# Shaping a nanobody interface against a cellobiose-specific IIB component

The target is the cellobiose-specific IIB component of a phosphotransferase system (PTS) from Erysipelotrichales: MNILLVCACGASTSILVEAMKNALTESEADWFIEAKSIQEVKESVGKYDVILMAPQIRYQRKMLEEIAAPYDIRVLDIDSVAYGTCNGEKILNSVRSL

The starting binder is a nanobody (VHH): EVQLVESGGGLVQPGRSLTLSCAASGFRDDPMYQGWYRQAPGKQRELVAAITDEPTLYADSVKGRFTISRDNAKNSIYLQMNSLRPEDTALYYCALFQIYFDGDDFDFAEYWGQGTQVTVSS

Predicted structure:
């Protein structure tokens, strides 16, 4: 599973990525998680299985869905409370339920 | 106003240990997270370790060697750095993230110390 978090990419994003990695199970050990700004996404979107959209960039949802559509990649919203509390487990559960 | 004061940096030989300290003041009662970041010359600032509500978090490069802890009575966090390597050489920053919820939305404030230098060299 290759997971892309699309964000405004402030310092707090690195904590969230690390919290998500920490919540991975042994069966998910090969899951790949990284964060990119929306400006970086177009060049590499095809390598990901799912996109998680940070709440700060909700206004760009349509653009992100247009970028993802040719690759049939799901775009999911990150829950604002889970994002703000760095709850990596809750965020991963959205991916697990696909 | 929020103030963060780091201490404990220095020059050490490989394999030795250091303890960094960060005292925080002026923060609100709202939820907050604290952590250590580092920046080596010519590189971007990176997360080293953080304390959140659930687990302590570590970068892969420091797991098993570094330990973050918090003393709520002193409003301080610590970074115990064991088995230091030359690649750990960096300016180490204490950070505090104050989170404010407004219904389903949140605001976020970042605060940084001035940094403490850690140099690991033979």
């Amino acid at each position: 599973m290759n997971i892309l978090l699309v964000c405004a990419c402030g310092a707090s994003t690195s904590i969230l990525v690390e919290a998500m990695k920490n919540a991975l199970t042994e069966s998910e050990a090969d899951w790949f998680i990284e964060a990119k700004s929306i400006q970086e996404v177009k060049e590499s979107v095809g390598k990901y299985d799912v996109i998680l959209m940070a709440p700060q960039i909700r206004y760009q949802r349509k653009m992100l869905e247009e970028i993802a559509a040719p690759y049939d990649i799901r775009v999911l919203d990150i829950d604002s409370v889970a994002y703000g509390t760095c709850n990596g487990e809750k965020i991963l559960n959205s991916v697990r339920s696909l | 106003e929020v103030q963060l004061v780091e201490s404990g940096g220095g020059l050490v030989q490989p394999g030795r240990s250091l303890t960094l300290s960060c005292a925080a003041s002026g923060f609100r009662d709202d939820p907050m997270y604290q952590g250590w970041y580092r920046q080596a010359p010519g590189k971007q600032r990176e997360l080293v370790a953080a304390i959140t509500d659930e687990p302590t978090l570590y970068a892969d490069s420091v797991k098993g060697r570094f330990t973050i802890s918090r003393d709520n009575a002193k409003n301080s966090i610590y970074l115990q750095m064991n088995s230091l390597r030359p690649e750990d050489t960096a300016l180490y920053y204490c950070a505090l993230f104050q989170i404010y919820f407004d219904g389903d939305d949140f605001d976020f404030a970042e605060y940084w110390g001035q940094g403490t230098q850690v140099t690991v060299s033979s």

Numbering runs sequentially along each chain and follows no antibody scheme. All structures and binding outcomes here are computed predictions of the interface, untested by experiment.

The site spans three stretches of the target: a helix from Ala11 to Asn22, a loop carrying Pro55, Gln56 and Arg58, and a largely helical segment from Ser80 to Cys86. Initially, the nanobody's framework and CDR2 lie against the first helix, CDR1 meets target Thr85 and Cys86, and CDR3 reaches all three stretches. Each variant is made from the best design so far and compared with it.

## Around the target's Ala11 helix

Asp104→Ser with Phe108→Pro is predicted to diminish binding. In the starting design, the backbone of binder Asp104 hydrogen-bonds to target Ser80, and binder Phe108 rests on target Ser12. The variant cannot be placed reliably, so its contacts are unknown; proline may distort CDR3.

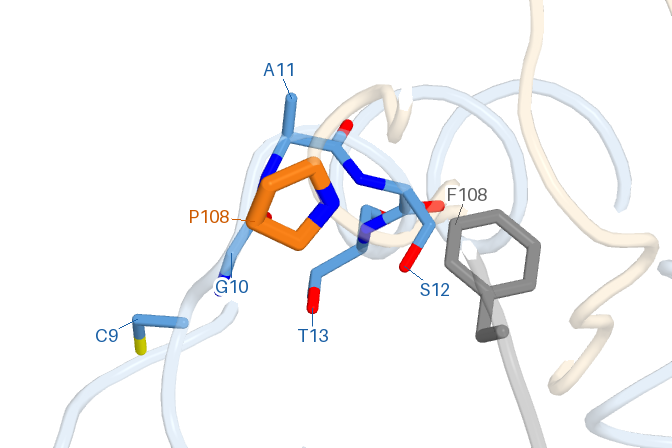
Phe108→Pro is overlaid on the earlier design's pose, with the old side chain gray, the new one orange and target Cys9 to Thr13 blue. In every panel, a dashed line is a polar contact in that particular model; the discussion ignores those that don't recur across predictions.

Predicted binding also falls with Tyr58→Glu and Phe97→Leu. Binder Tyr58 only grazes target Glu18, whereas Phe97 covers target Ala11, Ser12 and Ile15. No dependable arrangement emerges after the edits, leaving charge repulsion and reduced packing as possible causes.

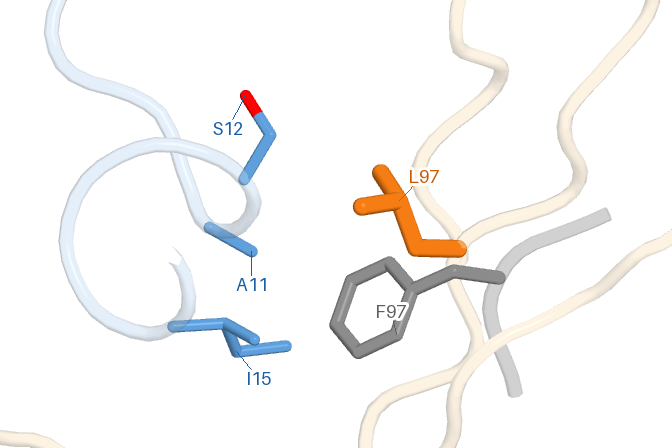
Phe97→Leu is shown beside target Ala11, Ser12 and Ile15.

## CDR2 and CDR3 across the two helices

Asp53→Pro with Glu54→Ser is predicted to boost binding, and both edits are carried forward. Neither acidic residue holds a steady contact, but Pro53 packs against target Thr85, and Ser54 forms a backbone-to-backbone hydrogen bond with it. Proline may favor a loop shape suited to this pairing. Among other shifts, binder Tyr33 stops packing against target Thr85, meets Ile15 and bonds to the backbone of Tyr83.

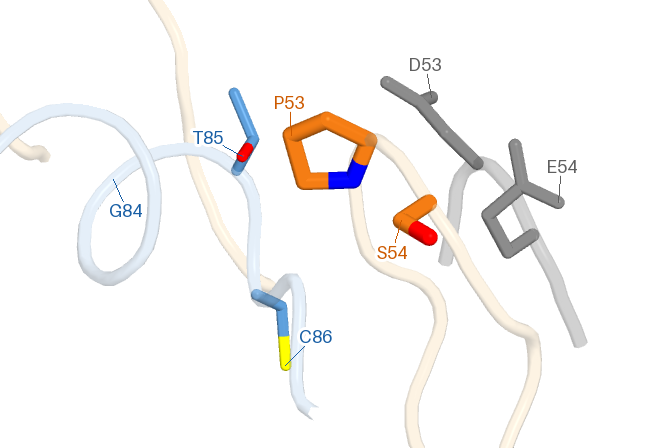
Asp53→Pro and Glu54→Ser appear with target Gly84, Thr85 and Cys86.

Combining Ser54→Tyr with Phe101→Asn is expected to diminish binding. Beforehand, Ser54 pairs with the backbone of target Thr85 and Phe101 lies against target Val81. The variant's position is uncertain, so crowding by tyrosine cannot be distinguished from loss of the phenylalanine's nonpolar contact.

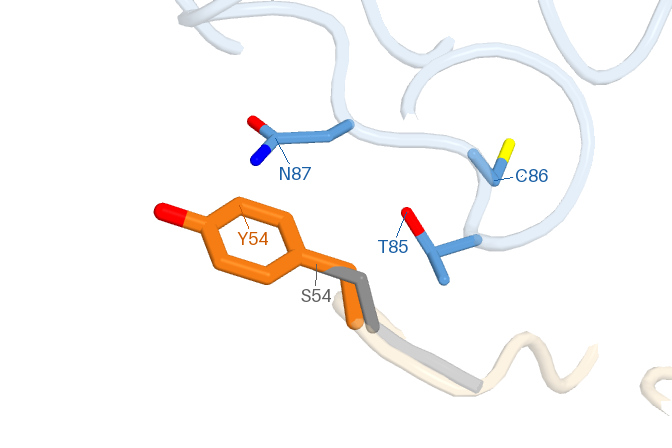
Ser54→Tyr is drawn near target Thr85, Cys86 and Asn87.

Phe97→Leu with Phe101→Ser likewise diminishes predicted binding. The edits remove the rings that meet the target's first helix and its Val81, respectively. Smaller side chains may cover these surfaces poorly, but the model is too uncertain to show what replaces the old contacts.

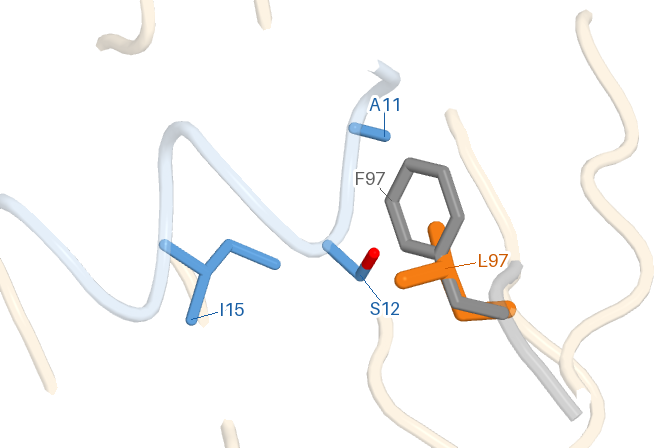
Target Ala11, Ser12 and Ile15 accompany the Phe97→Leu edit.

Ile99→Phe with Phe108→Glu is predicted to boost binding greatly, giving a new best design so far. Phe99 meets target Tyr83 and Gly84, as isoleucine does, but a flat ring may better cover the backbone that glycine leaves exposed. Where Phe108 simply rests on target Ser12, Glu108 hydrogen-bonds to both Ser12 and Gln56, a plausible match of carboxylate to polar donors. Neither edit can be credited alone.

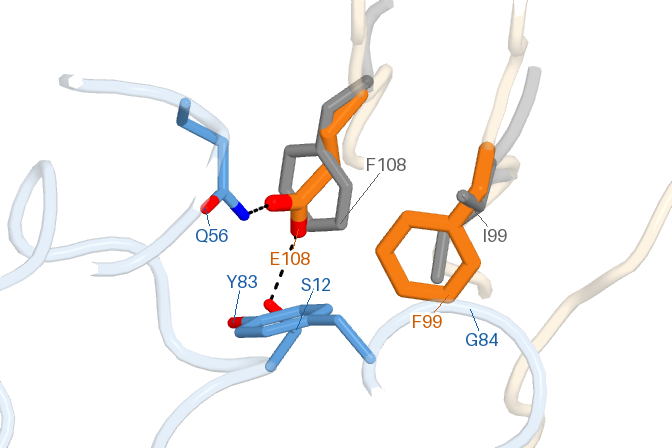
Ile99→Phe and Phe108→Glu are shown with target Ser12, Gln56, Tyr83 and Gly84.

A large drop in predicted binding follows Pro53→Asn with Phe97→Tyr. Tyr97 keeps the phenylalanine's partners, but Asn53 scarcely reaches target Thr85. Binder Ser54 loses its backbone bond there, and binder Pro55 leaves target Cys86. This suggests a loosened CDR2, although the added hydroxyl at 97 may also be costly.

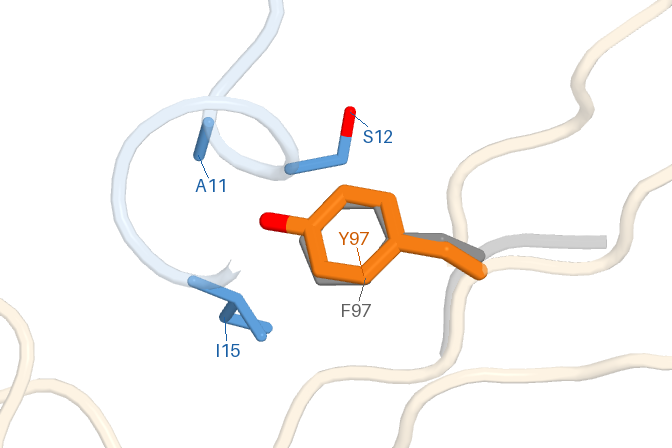
Phe97→Tyr appears beside target Ala11, Ser12 and Ile15.

## The rim of the interface

Pro31→Leu with Phe101→His is predicted to diminish binding sharply. In the best design so far, Pro31 touches target Gly84, and Phe101 covers target Ser80 and Gly84. The variant has no trustworthy placement; the more polar histidine may substitute poorly for phenylalanine.

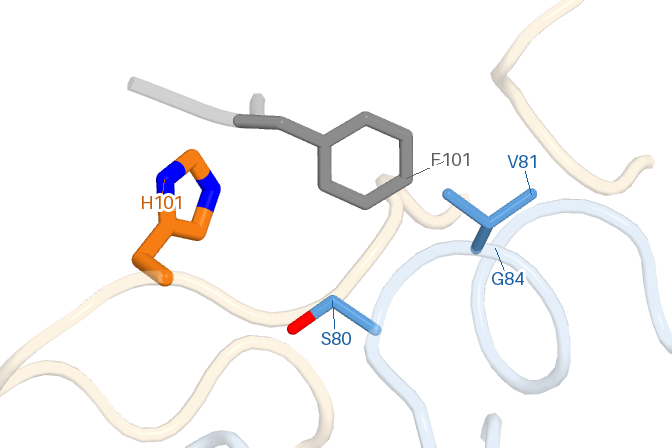
Phe101→His is overlaid on the earlier design's pose beside target Ser80, Val81 and Gly84.

Leu57→Val with Ala109→Gln is predicted to boost binding, and this pair is retained. The shorter Val57 gives up target Ile15 while keeping Glu18 and Ala19, and binder Leu47 regains contact with target Ser14. Position 109 has no lasting contact before or after. The nanobody may settle better against the helix, but the contacts do not clearly explain the gain.

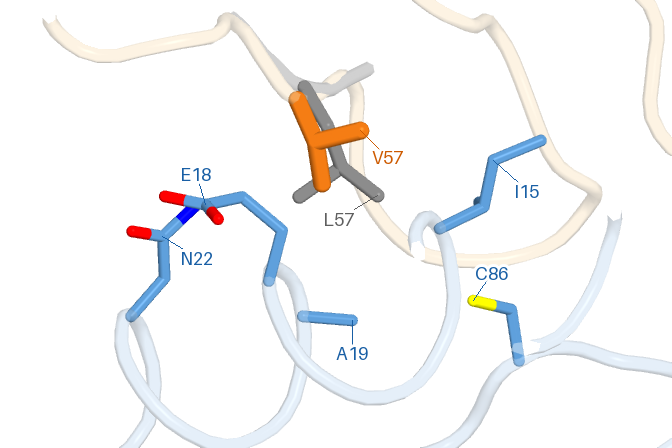
Leu57→Val is drawn with target Ile15, Glu18, Ala19, Asn22 and Cys86.

## CDR1 and the neighboring aromatic residues

Tyr33→Thr with Phe106→Val leaves predicted binding about the same. Tyr33 touches target Ser12, Ile15 and Cys86 and bonds to the Tyr83 backbone; threonine keeps only Ile15. Phe106 spans target Pro55, Gln56, Ser80 and Tyr83; valine keeps only Pro55. Binder Glu108 also loses its bond to target Gln56. Why these losses cost so little is unclear, and the edits are not kept.

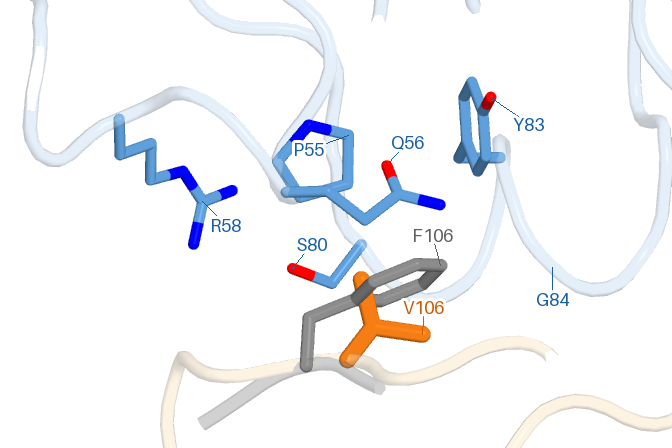
Phe106→Val is shown among target Pro55, Gln56, Arg58, Ser80, Tyr83 and Gly84.

Little change in binding is expected from Pro31→Thr with Met32→Tyr, which is also set aside. Thr31 sits more fully against target Gly84 than proline now does, while neither side chain at 32 engages the target steadily.

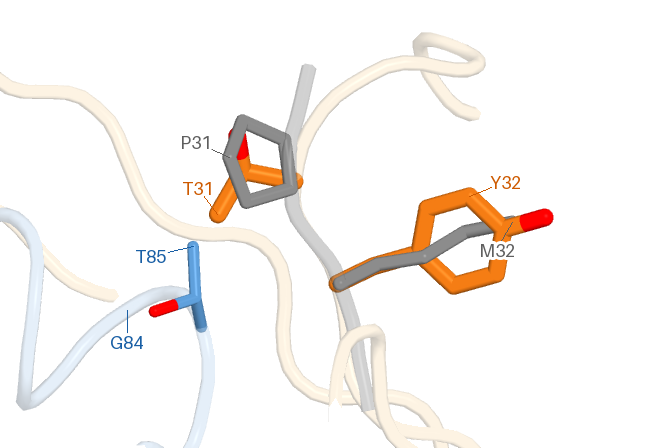
Pro31→Thr and Met32→Tyr appear with target Gly84 and Thr85.

Pro53→Gln with Phe97→Tyr is predicted to diminish binding. Gln53 still meets target Thr85, and Tyr97 still covers target Ala11, Ser12 and Ile15, so the contacts offer no explanation. Lost loop rigidity or an unfavorably buried hydroxyl could be responsible.

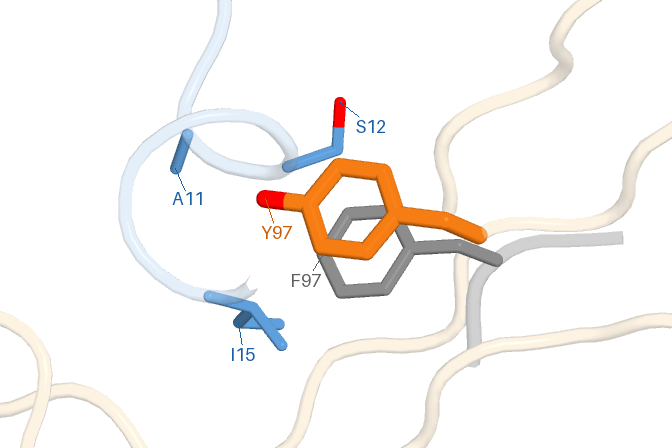
Target Ala11, Ser12 and Ile15 are drawn around Phe97→Tyr.

With Met32→Gln and Phe97→Gln, predicted binding holds roughly level, and the best design so far stands. Gln32 newly brushes target Gly84. Gln97 retains target Ser12 but loses Ala11 and Ile15, while binder Phe99 gains contact with that same serine. A ring at 97 thus appears dispensable in this setting.

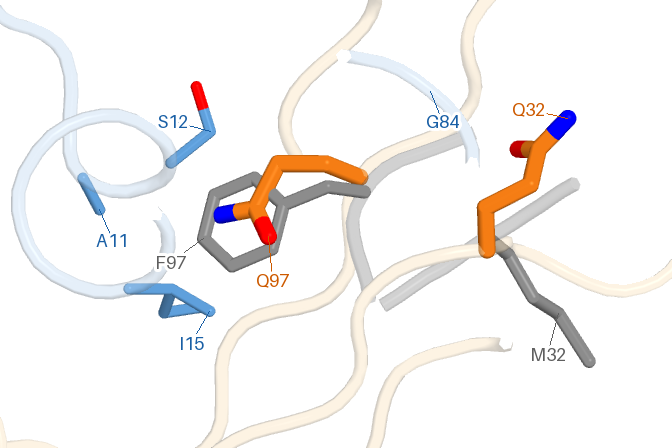
Phe97→Gln and Met32→Gln are shown with target Ala11, Ser12, Ile15 and Gly84.

Pro31→Thr with Tyr33→Thr makes no appreciable difference to modelled binding and is not adopted. Thr31 has no stable contact, and Thr33 again keeps only target Ile15. Hydrogen bonds from binder Asp104 to target Arg58 and from binder Glu108 to target Gln56 disappear. A new contact between binder Ser54 and target Asn87 may partly compensate.

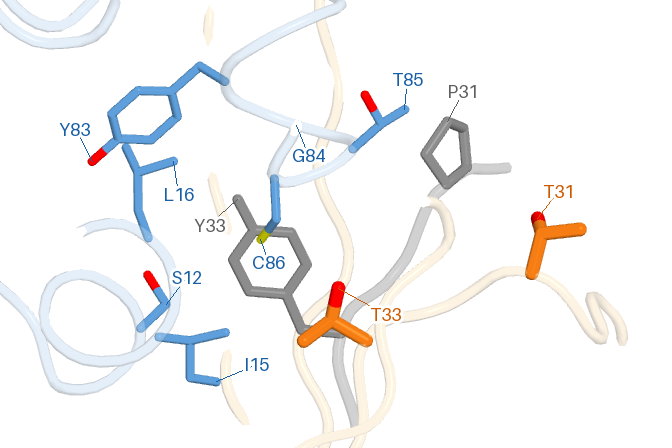
Tyr33→Thr and Pro31→Thr appear near target Ser12, Ile15 and Tyr83 to Cys86.

Binding is also predicted to stay similar with Tyr33→Met and Pro55→Gly, so neither is carried forward. Met33 preserves packing with target Ile15 and Cys86 but loses Ser12 and the Tyr83 bond. Gly55 gives up the proline's contacts with target Ala19 and Cys86, perhaps offset by an added hydrogen bond from binder Ser54 to the backbone of target Thr85.

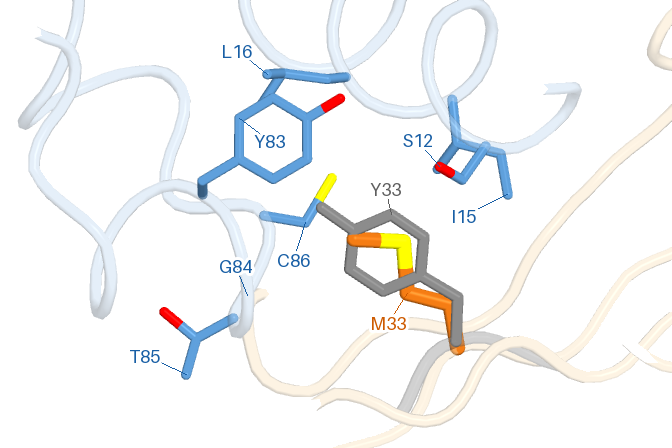
Tyr33→Met is drawn with target Ser12, Ile15 and Tyr83 to Cys86.

Pro31→Leu with Tyr33→Phe leaves computed binding essentially unchanged and is not retained. Leu31 reaches beyond proline's light touch to pack against target Gly84 and Thr85. Phe33 lacks the bond to target Tyr83 but keeps the tyrosine's packing and adds Gly84. Tolerance of leucine here suggests that His101 is the larger problem in the earlier pairing.

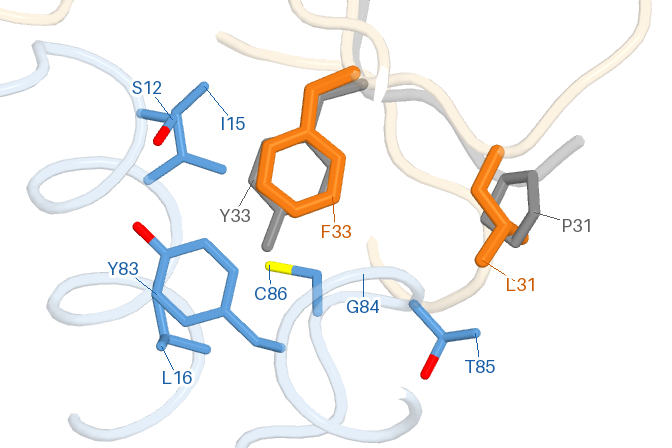
Tyr33→Phe and Pro31→Leu are shown beside target Ser12, Ile15 and Tyr83 to Cys86.

## CDR3 at target Tyr83 and Gly84

Phe99→Asn with Phe106→Val is predicted to diminish binding greatly. Asn99 touches target Gly84 and bonds to its backbone but loses Tyr83, while Val106 again retains only target Pro55. Since Val106 is tolerated alongside Thr33, suspicion falls on position 99, or on removing both rings from target Tyr83 together.

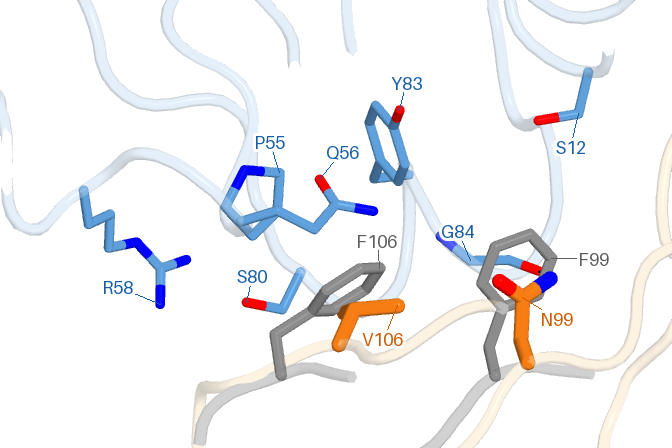
Phe106→Val and Phe99→Asn appear with target Pro55, Gln56, Ser80, Tyr83 and Gly84.

Predicted binding falls steeply with Phe99→Val and Glu108→Ala. Val99 loses target Tyr83 and hardly reaches Gly84, and Ala108 cannot make the glutamate's hydrogen bonds to target Ser12 and Gln56. A new salt bridge between binder Asp104 and target Arg58 apparently does not make up the difference.

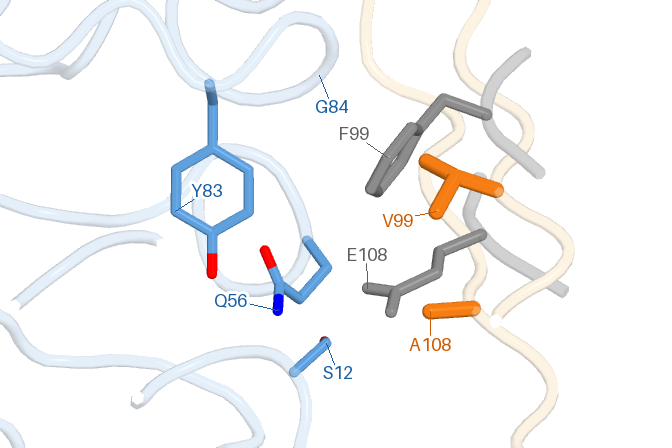
Phe99→Val and Glu108→Ala are drawn with target Ser12, Gln56, Tyr83 and Gly84.

Pro53→Ser with Phe99→Asn is also expected to diminish binding substantially. Ser53 and Asn99 bond to the backbones of target Thr85 and Gly84, respectively, but the proline's packing on Thr85 and the ring's on Tyr83 vanish. The bonds from binder Tyr33 and Ser54 to the target backbone are lost too. The new polar contacts seem a poor exchange for the earlier fit.

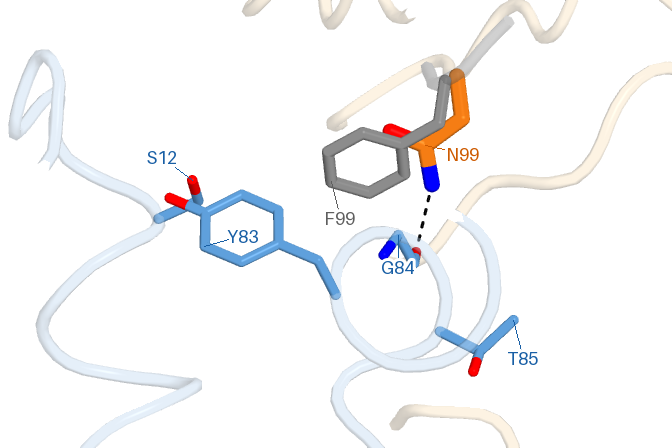
Phe99→Asn is shown near target Ser12, Tyr83, Gly84 and Thr85.

## The interface as a whole

The best design overall carries Asp53→Pro, Glu54→Ser, Leu57→Val, Ile99→Phe, Phe108→Glu and Ala109→Gln, and is predicted to bind far better than the starting nanobody: EVQLVESGGGLVQPGRSLTLSCAASGFRDDPMYQGWYRQAPGKQRELVAAITPSPTVYADSVKGRFTISRDNAKNSIYLQMNSLRPEDTALYYCALFQFYFDGDDFDEQEYWGQGTQVTVSS

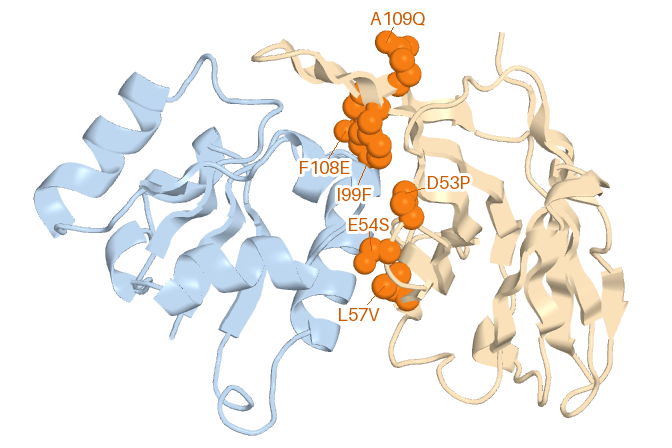
The final complex shows the target in pale blue and the binder in pale orange, with side chains that differ from the start as orange spheres.

The predictions favor a binder with phenylalanine at 99 over target Tyr83 and Gly84, and glutamate at 108 facing target Ser12 and Gln56, although the Gln56 bond appears expendable. In CDR2, they favor Pro53 with Ser54, whose backbone pairs with target Thr85, and a compact valine at 57 against the first helix. Because every edit is tested in a pair, these individual assignments remain inferences. Framework Tyr37, Leu47 and Trp112 also line that helix but are never varied.

The predictions argue against small or polar side chains at 99, replacing Pro53 or Phe101, and leucine or tyrosine at 97, where glutamine is nevertheless tolerated. Binder positions 31 to 33 accept varied side chains, and 106 accepts valine in a design that keeps Phe99. Against this target, added hydrogen bonds seem useful chiefly when the aromatic packing and the CDR2 backbone pairing stay in place.